# Mutating a minibinder against a Lacrimispora regulator

The target is a helix-turn-helix transcriptional regulator from Lacrimispora.

Target sequence: MKGGQIMYDIFEQLLQKNGVTAYKVSKETGVTQSTLSDWKRGRSTPKTDNMKKIADYFGVTVDYLMTGEDAKVTTPEVSRIETLAAHFEGEEITDEEMEEIMNYVKFVKSRRKK

Starting binder: SPGETEEERRRRIRMSLTMQLLRIARRVMRAVRMKTRRIRRNAKGMSKREVMRKIMRVRMKGMVILKLIPQVIDQINQ

The predicted pose of the binder on its target:
């Protein structure tokens, strides 16, 4: 079992999901490009300190980077926004759906007055 | 994760939720661009006014969703 390559596949999925390049991650985290290149090529796996920096950048755990298993944290608010975005991406939002969005905005604003 | 404090866990959770929301915002902005391009490509036989109306409707729908994101980010990070 080649754990380093599995971990790199997870890293690549995170790059795609977050719309960033390995270069940007290198600049933002301080993990060198050579470290990331060696990882991609299967020569070595980043040390724990570097894995921590990468995990922190993406908002995931080191365990997730190493195994691909971690429960994604979400809230009802984030999940609702994800659902609205997915509907918008795939189909035109109906007038009924737009009313639901506007009611949600109104609800969020009323909680701020408290 | 084993070994993290409750404060570290809460900070990690807030960052994860924030990153999810920012990713959603980028997806919505991309969708607006793609729908706009499709409208312009399929504009044969349409007046310029009709094309702009369709584009503005797409933009309005995207804007409503995009306005929610900073509100929820602020709630997460207060």
């Amino acid at each position: 079992m080649k754990g380093g390559q599995i971990m790199y596949d997870i890293f690549e999925q995170l790059l795609q999901k977050n719309g960033v390049t390995a270069y940007k991650v290198s600049k933002e985290t301080g993990v060198t490009q050579s470290t990331l290149s060696d990882w991609k090529r299967g020569r070595s796996t980043p040390k724990t300190d570097n894995m921590k920096k990468i995990a922190d950048y993406f908002g995931v755990t080191v365990d997730y980077l190493m195994t691909g298993e971690d429960a994604k944290v979400t809230t009802p608010e984030v999940s609702r926004i994800e659902t609205l975005a997915a509907h918008f991406e795939g189909e035109e939002i109906t007038d009924e759906e737009m009313e639901e969005i506007m009611n949600y905005v109104k609800f969020v604003k009323s909680r701020r007055k408290k | 994760s084993p070994g993290e404090t409750e404060e570290e866990r809460r900070r990690r959770i807030r960052m994860s939720l924030t990153m999810q929301l920012l990713r959603i915002a980028r997806r919505v902005m991309r969708a607006v661009r793609m729908k706009t391009r499709r409208i312009r490509r399929n504009a044969k036989g349409m007046s310029k006014r009709e094309v702009m109306r369709k584009i503005m409707r797409v933009r309005m729908k995207g804007m409503v969703i995009l306005k929610l994101i900073p509100q929820v980010i602020d709630q997460i990070n207060q």

All structures and binding effects here are model predictions, not experimental findings.

## 1. R23P

Binder R23, in helix 1, makes no steady target contact. Bearing R23P, the binder is predicted to bind less strongly. Proline makes none either, but the pose shifts, and binder L17, I24 and V58 lose packing on target T74, I81 and F88, respectively. Proline lacks a backbone NH and probably distorts the helix.

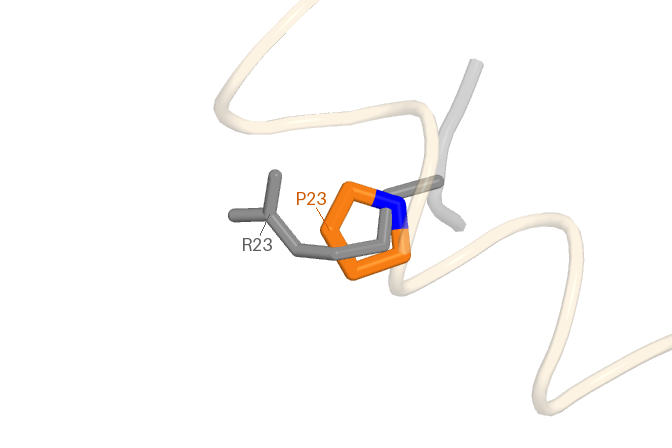
R23P, with the old side chain gray, the new one orange, and no target residue (otherwise blue) near enough to draw. Only one of the repeated predictions is pictured each time, with dashes for its possible hydrogen bonds; the text counts only contacts that most of the models share.

## 2. Q75L

Binder Q75, in helix 2, only grazes target V108. Compared with the incumbent, Q75L produces tighter predicted binding and is carried forward. Leucine packs against target R111 and R112, while binder V72 gains target E77 and V108. Arginine has a hydrocarbon stem, which likely offers leucine a useful nonpolar surface.

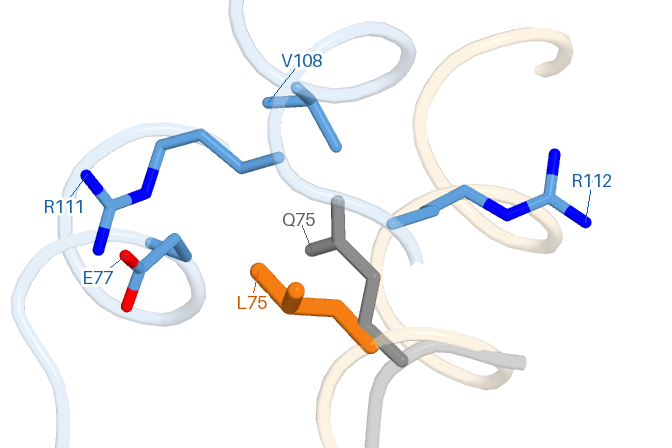
Q75L beside target E77, V108, R111 and R112.

## 3. A31G/G62T/Q71T

Binder A31 rests on target F88 and E89, G62 brushes F88, and Q71 lies against K109 and hydrogen-bonds to R112. The variant's predicted affinity sinks far below the incumbent's. No reliable complex emerges. Glycine and threonine can both weaken helices, but no single mutation can be blamed.

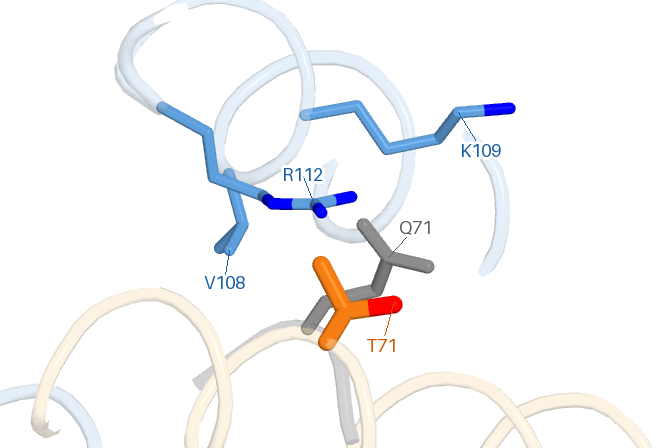
Q71T, overlaid on the earlier pose, with target V108, K109 and R112.

## 4. R12Y/K35M/V72A

Binder R12 has no steady partner, K35 packs on target F88 and hydrogen-bonds to its backbone, and V72 touches target E77, I81 and V108. Bearing these mutations, the binder is predicted to bind less strongly. Tyrosine grazes target D70, methionine lies along F88, E89 and E91 without the hydrogen bond, and alanine scarcely reaches I81. The lost bond or the smaller side chain could be responsible.

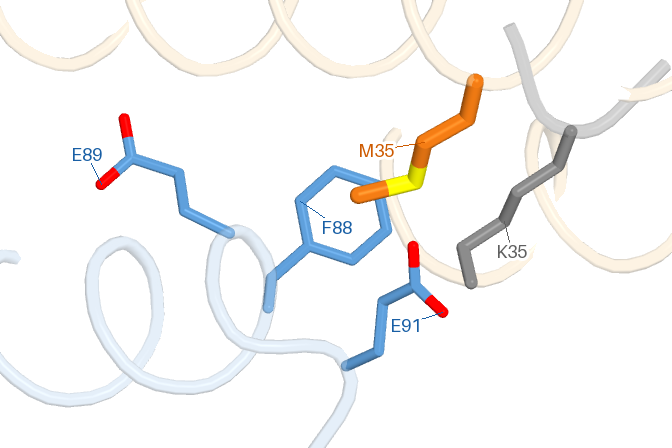
K35M beside target F88, E89 and E91.

## 5. R23N/R26N/V28Y

Binder R23 and R26 make no lasting target contact, while V28 sits against target A85 and F88. This combination produces far looser predicted binding than the incumbent. The model cannot place the binder with confidence. Tyrosine may overcrowd valine's site, though the asparagines could also destabilize helix 1.

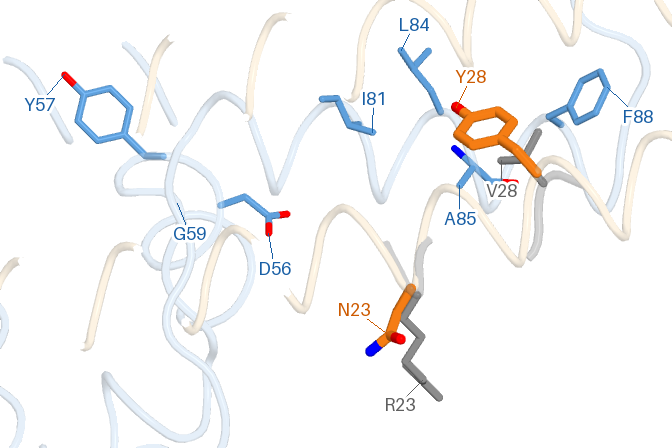
V28Y and R23N, with target residues including I81, L84, A85 and F88.

## 6. Q20R

Binder Q20, in helix 1, lightly touches target K72, V73 and V78. The Q20R variant's predicted affinity stays about level, so the incumbent stands. Arginine packs on target V78, apparently too small a gain to matter.

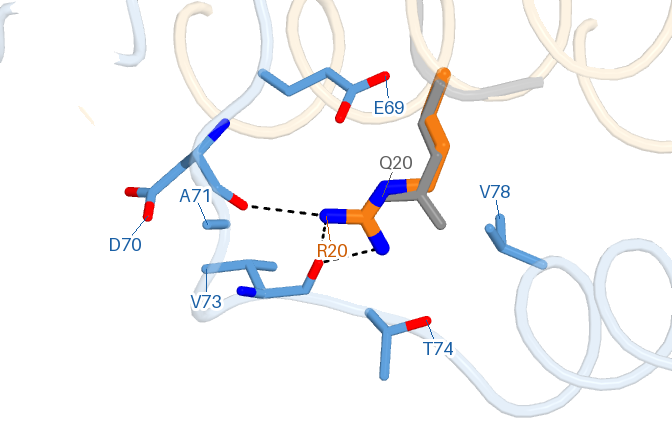
Q20R with nearby target residues, including V73, T74 and V78.

## 7. Q20Y/K35A

Binder Q20 skims target K72, V73 and V78, and K35 holds target F88 by packing and a backbone hydrogen bond. Bearing both mutations, the binder is predicted to bind far less strongly. No dependable pose results. Alanine cannot supply lysine's bond and the rigid tyrosine may fit poorly, but the effects cannot be separated.

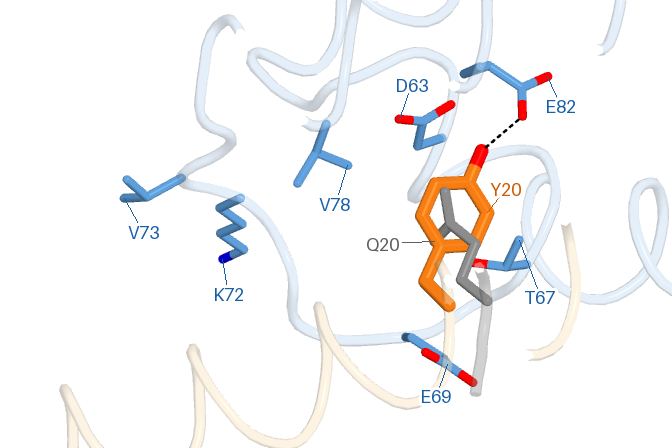
Q20Y with target residues including K72, V73, V78 and E82.

## 8. I24A/R57M

Binder I24 packs against target I81 and E82, and R57, in helix 2, forms a salt bridge with target D95. The pair produces tighter predicted binding and joins Q75L in the incumbent.

Alanine only brushes target I81 and A85, and methionine has no steady partner. Elsewhere, binder L17 gains target V78, binder R27 gains target A86 but loses its E82 salt bridge, and binder K35 bonds to target E91's backbone. A smaller residue may let helix 1 settle better, although neither mutation is tested alone.

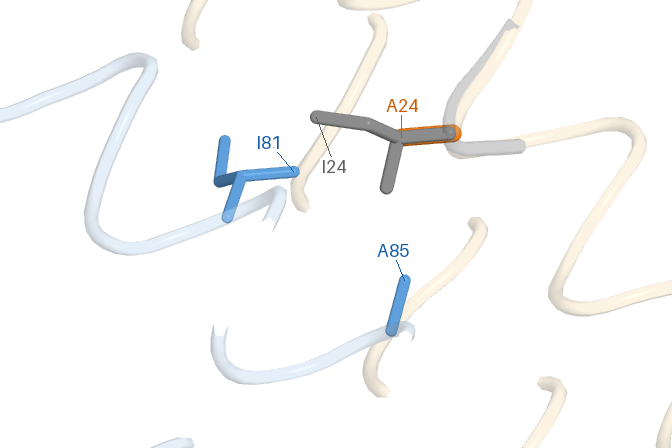
I24A beside target I81 and A85.

## 9. L68Y

Binder L68, in helix 2, nestles among target I81, Y104, V105 and V108. The L68Y variant's predicted affinity falls far below the incumbent's. Tyrosine keeps most of those neighbors, trading V108 for L84. The contacts hardly explain so large a drop; this hydrophobic patch may suit neither the broad ring nor its polar hydroxyl.

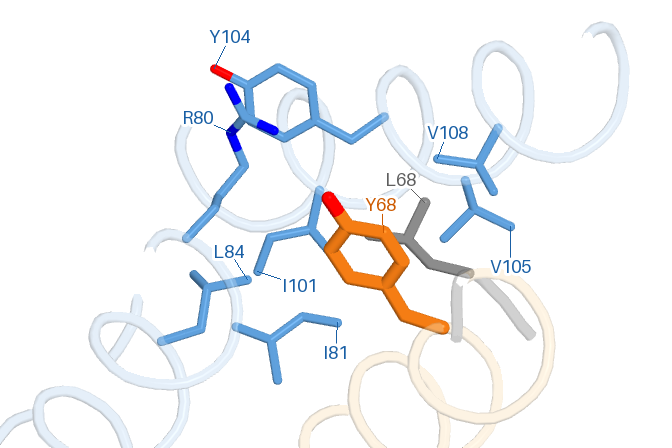
L68Y among target residues including I81, L84, Y104, V105 and V108.

## 10. R12A/I69V/Q78H

Binder R12 now bonds to target G68's backbone and pairs with E69. Binder I69 packs on target I81, and the binder's terminal Q78 bonds to the backbones of target R111 and K113. Bearing these mutations, the binder is predicted to bind less strongly. Alanine and histidine hold no steady contacts, and valine scarcely reaches I81. Any of these losses could contribute.

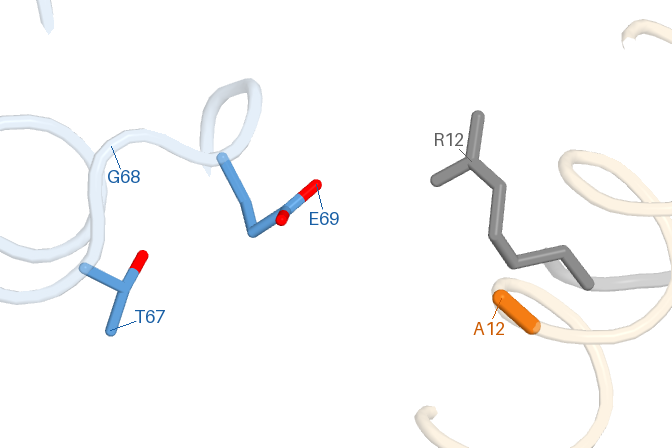
R12A beside target T67, G68 and E69.

## 11. I13N/K61A

Binder I13 grazes target E69 and V73, while K61 packs on target M98 and hydrogen-bonds to the backbone of I93. Compared with the incumbent, the pair produces much looser predicted binding. Asparagine touches target V73 and alanine touches F88 and I93, but the hydrogen bond disappears, and the end of helix 2 loses contacts with target V108, R111 and R112. Lysine may be an anchor, though I13N could share the blame.

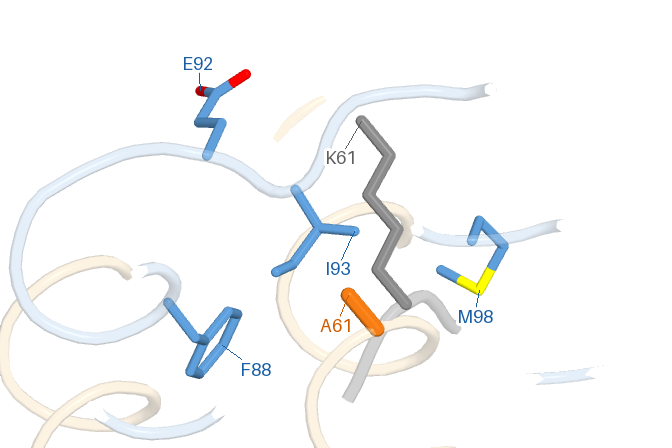
K61A beside target F88, E92, I93 and M98.

## 12. I13N/Q20E/V28L

Binder I13 brushes target E69 and V73. Binder Q20 now packs on target K72 and V78 and bonds to V73's backbone, while binder V28 meets target A85 and F88. The variant's predicted affinity sinks far below the incumbent's. No trustworthy pose is found. Glutamate might repel target E82, leucine might crowd its site, or asparagine might be too polar.

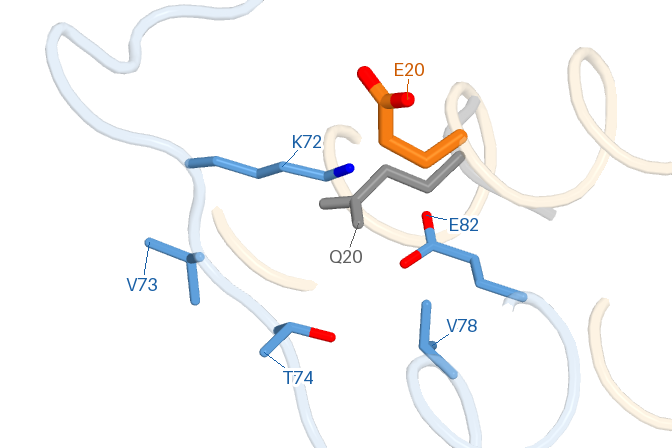
Q20E, overlaid on the earlier pose, with target K72, V73, T74, V78 and E82.

## 13. Q20R

This step repeats Q20R with I24A/R57M present, where binder Q20 contacts target K72, V78 and the V73 backbone. Bearing Q20R, the binder is predicted to bind with essentially unchanged strength, and the incumbent stays. Arginine keeps V73 and V78, hydrogen-bonds to target T74 and forms a salt bridge with E82. Shedding water from these polar groups, and binder L17's loss of target T75, may cancel the benefit.

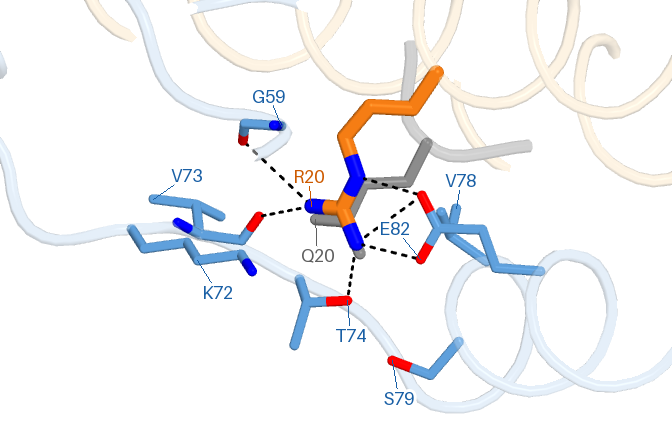
Q20R with target residues including V73, T74, V78 and E82.

## 14. S1R/I13V/V72A

Binder S1 skims target Y64 and G68, I13 skims target E69 and V73, and V72 packs against target I81 and V108. Together the mutations produce far looser predicted binding. Arginine pairs with target D70, but valine only grazes V73 and alanine only grazes I81. V72A also featured in step 4, so lost hydrophobic packing is a plausible, unproven cause.

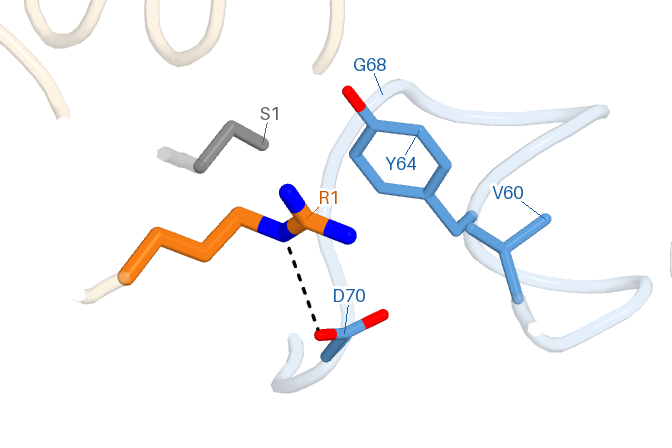
S1R beside target V60, Y64, G68 and D70.

## 15. R27D/A31M

Binder R27 lies along target A85 and A86 and forms a salt bridge with E89, while A31 rests on target F88 and E89. The variant's predicted affinity drops far below the incumbent's. The model finds no convincing arrangement. Aspartate would bring negative charge toward E89, and methionine may be too large for alanine's place.

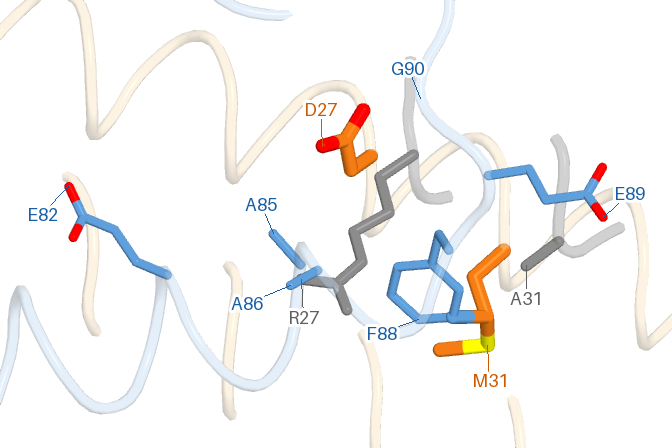
R27D and A31M with target residues including A85, A86, F88 and E89.

## 16. L75R

Binder L75 packs against target R111 and R112. Bearing L75R, the binder is predicted to bind less strongly. Arginine gains a salt bridge with target E77 but sits near the positive R111, and binder V72, D74 and Q78 lose contacts. As in step 2, this site seems to prefer a nonpolar side chain.

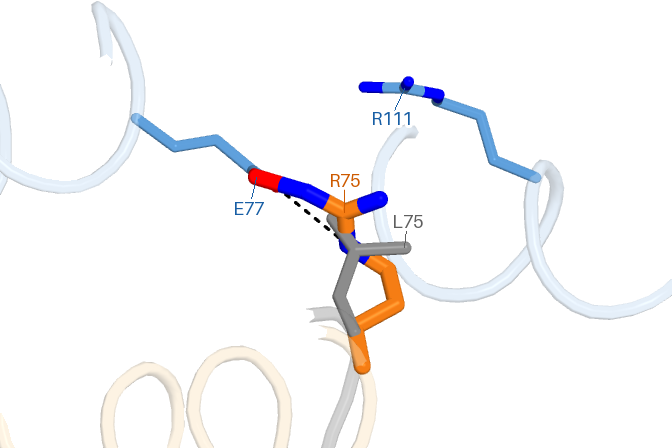
L75R beside target E77 and R111.

## 17. Q20R/P70A/Q71L

Binder Q20 contacts target K72, V73 and V78. In helix 2, P70 has no steady partner and Q71 lies against target K109 and R112. The combination produces tighter predicted binding and becomes the incumbent.

Arginine again engages target V73, T74, V78 and E82, alanine has no steady contact, and leucine retains K109 and R112. Since Q20R alone was neutral, the gain probably involves the other mutations. Removing proline may regularize helix 2, and leucine may better suit those residues' hydrocarbon stems.

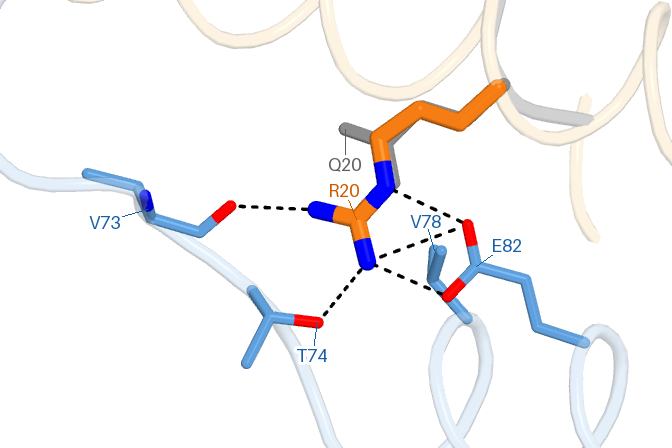
Q20R beside target V73, T74, V78 and E82.

## What the target wants

The best design carries Q20R/I24A/R57M/P70A/Q71L/Q75L and is predicted to bind far more strongly than the starting binder.

Final binder: SPGETEEERRRRIRMSLTMRLLRAARRVMRAVRMKTRRIRRNAKGMSKREVMRKIMMVRMKGMVILKLIALVIDLINQ

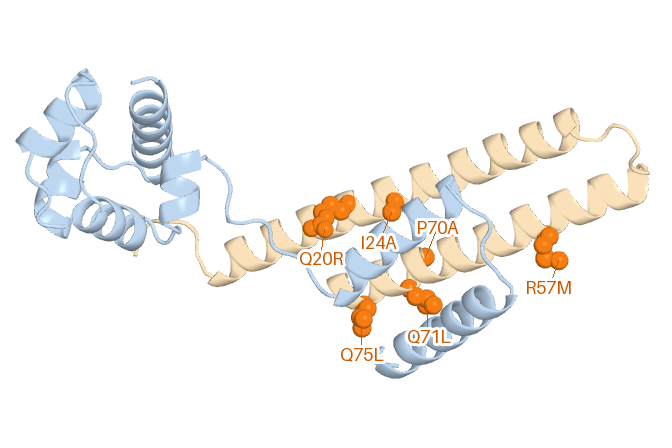
The final complex, with the target pale blue, the binder pale orange and mutated side chains as orange spheres.

The predictions favor an aliphatic core: binder L21, L68, I69 and V72 around target I81, and binder V28, A31, V32 and I65 around target F88. Leucine is strongly preferred to tyrosine at binder position 68. Leucine also suits position 75, and perhaps 71, against the target's basic C-terminal residues.

Around that core, the favored design keeps binder R27 facing target E89, and binder K35 and K61 donating hydrogen bonds to the target backbone. Evidence for these comes from combined mutations. Binder position 20 accepts glutamine or arginine about equally.

The predictions argue against proline within helix 1 and arginine at binder position 75. More tentatively, they discourage enlarging binder residues 28 and 31, shrinking 72, or placing acidic side chains near target E82 and E89.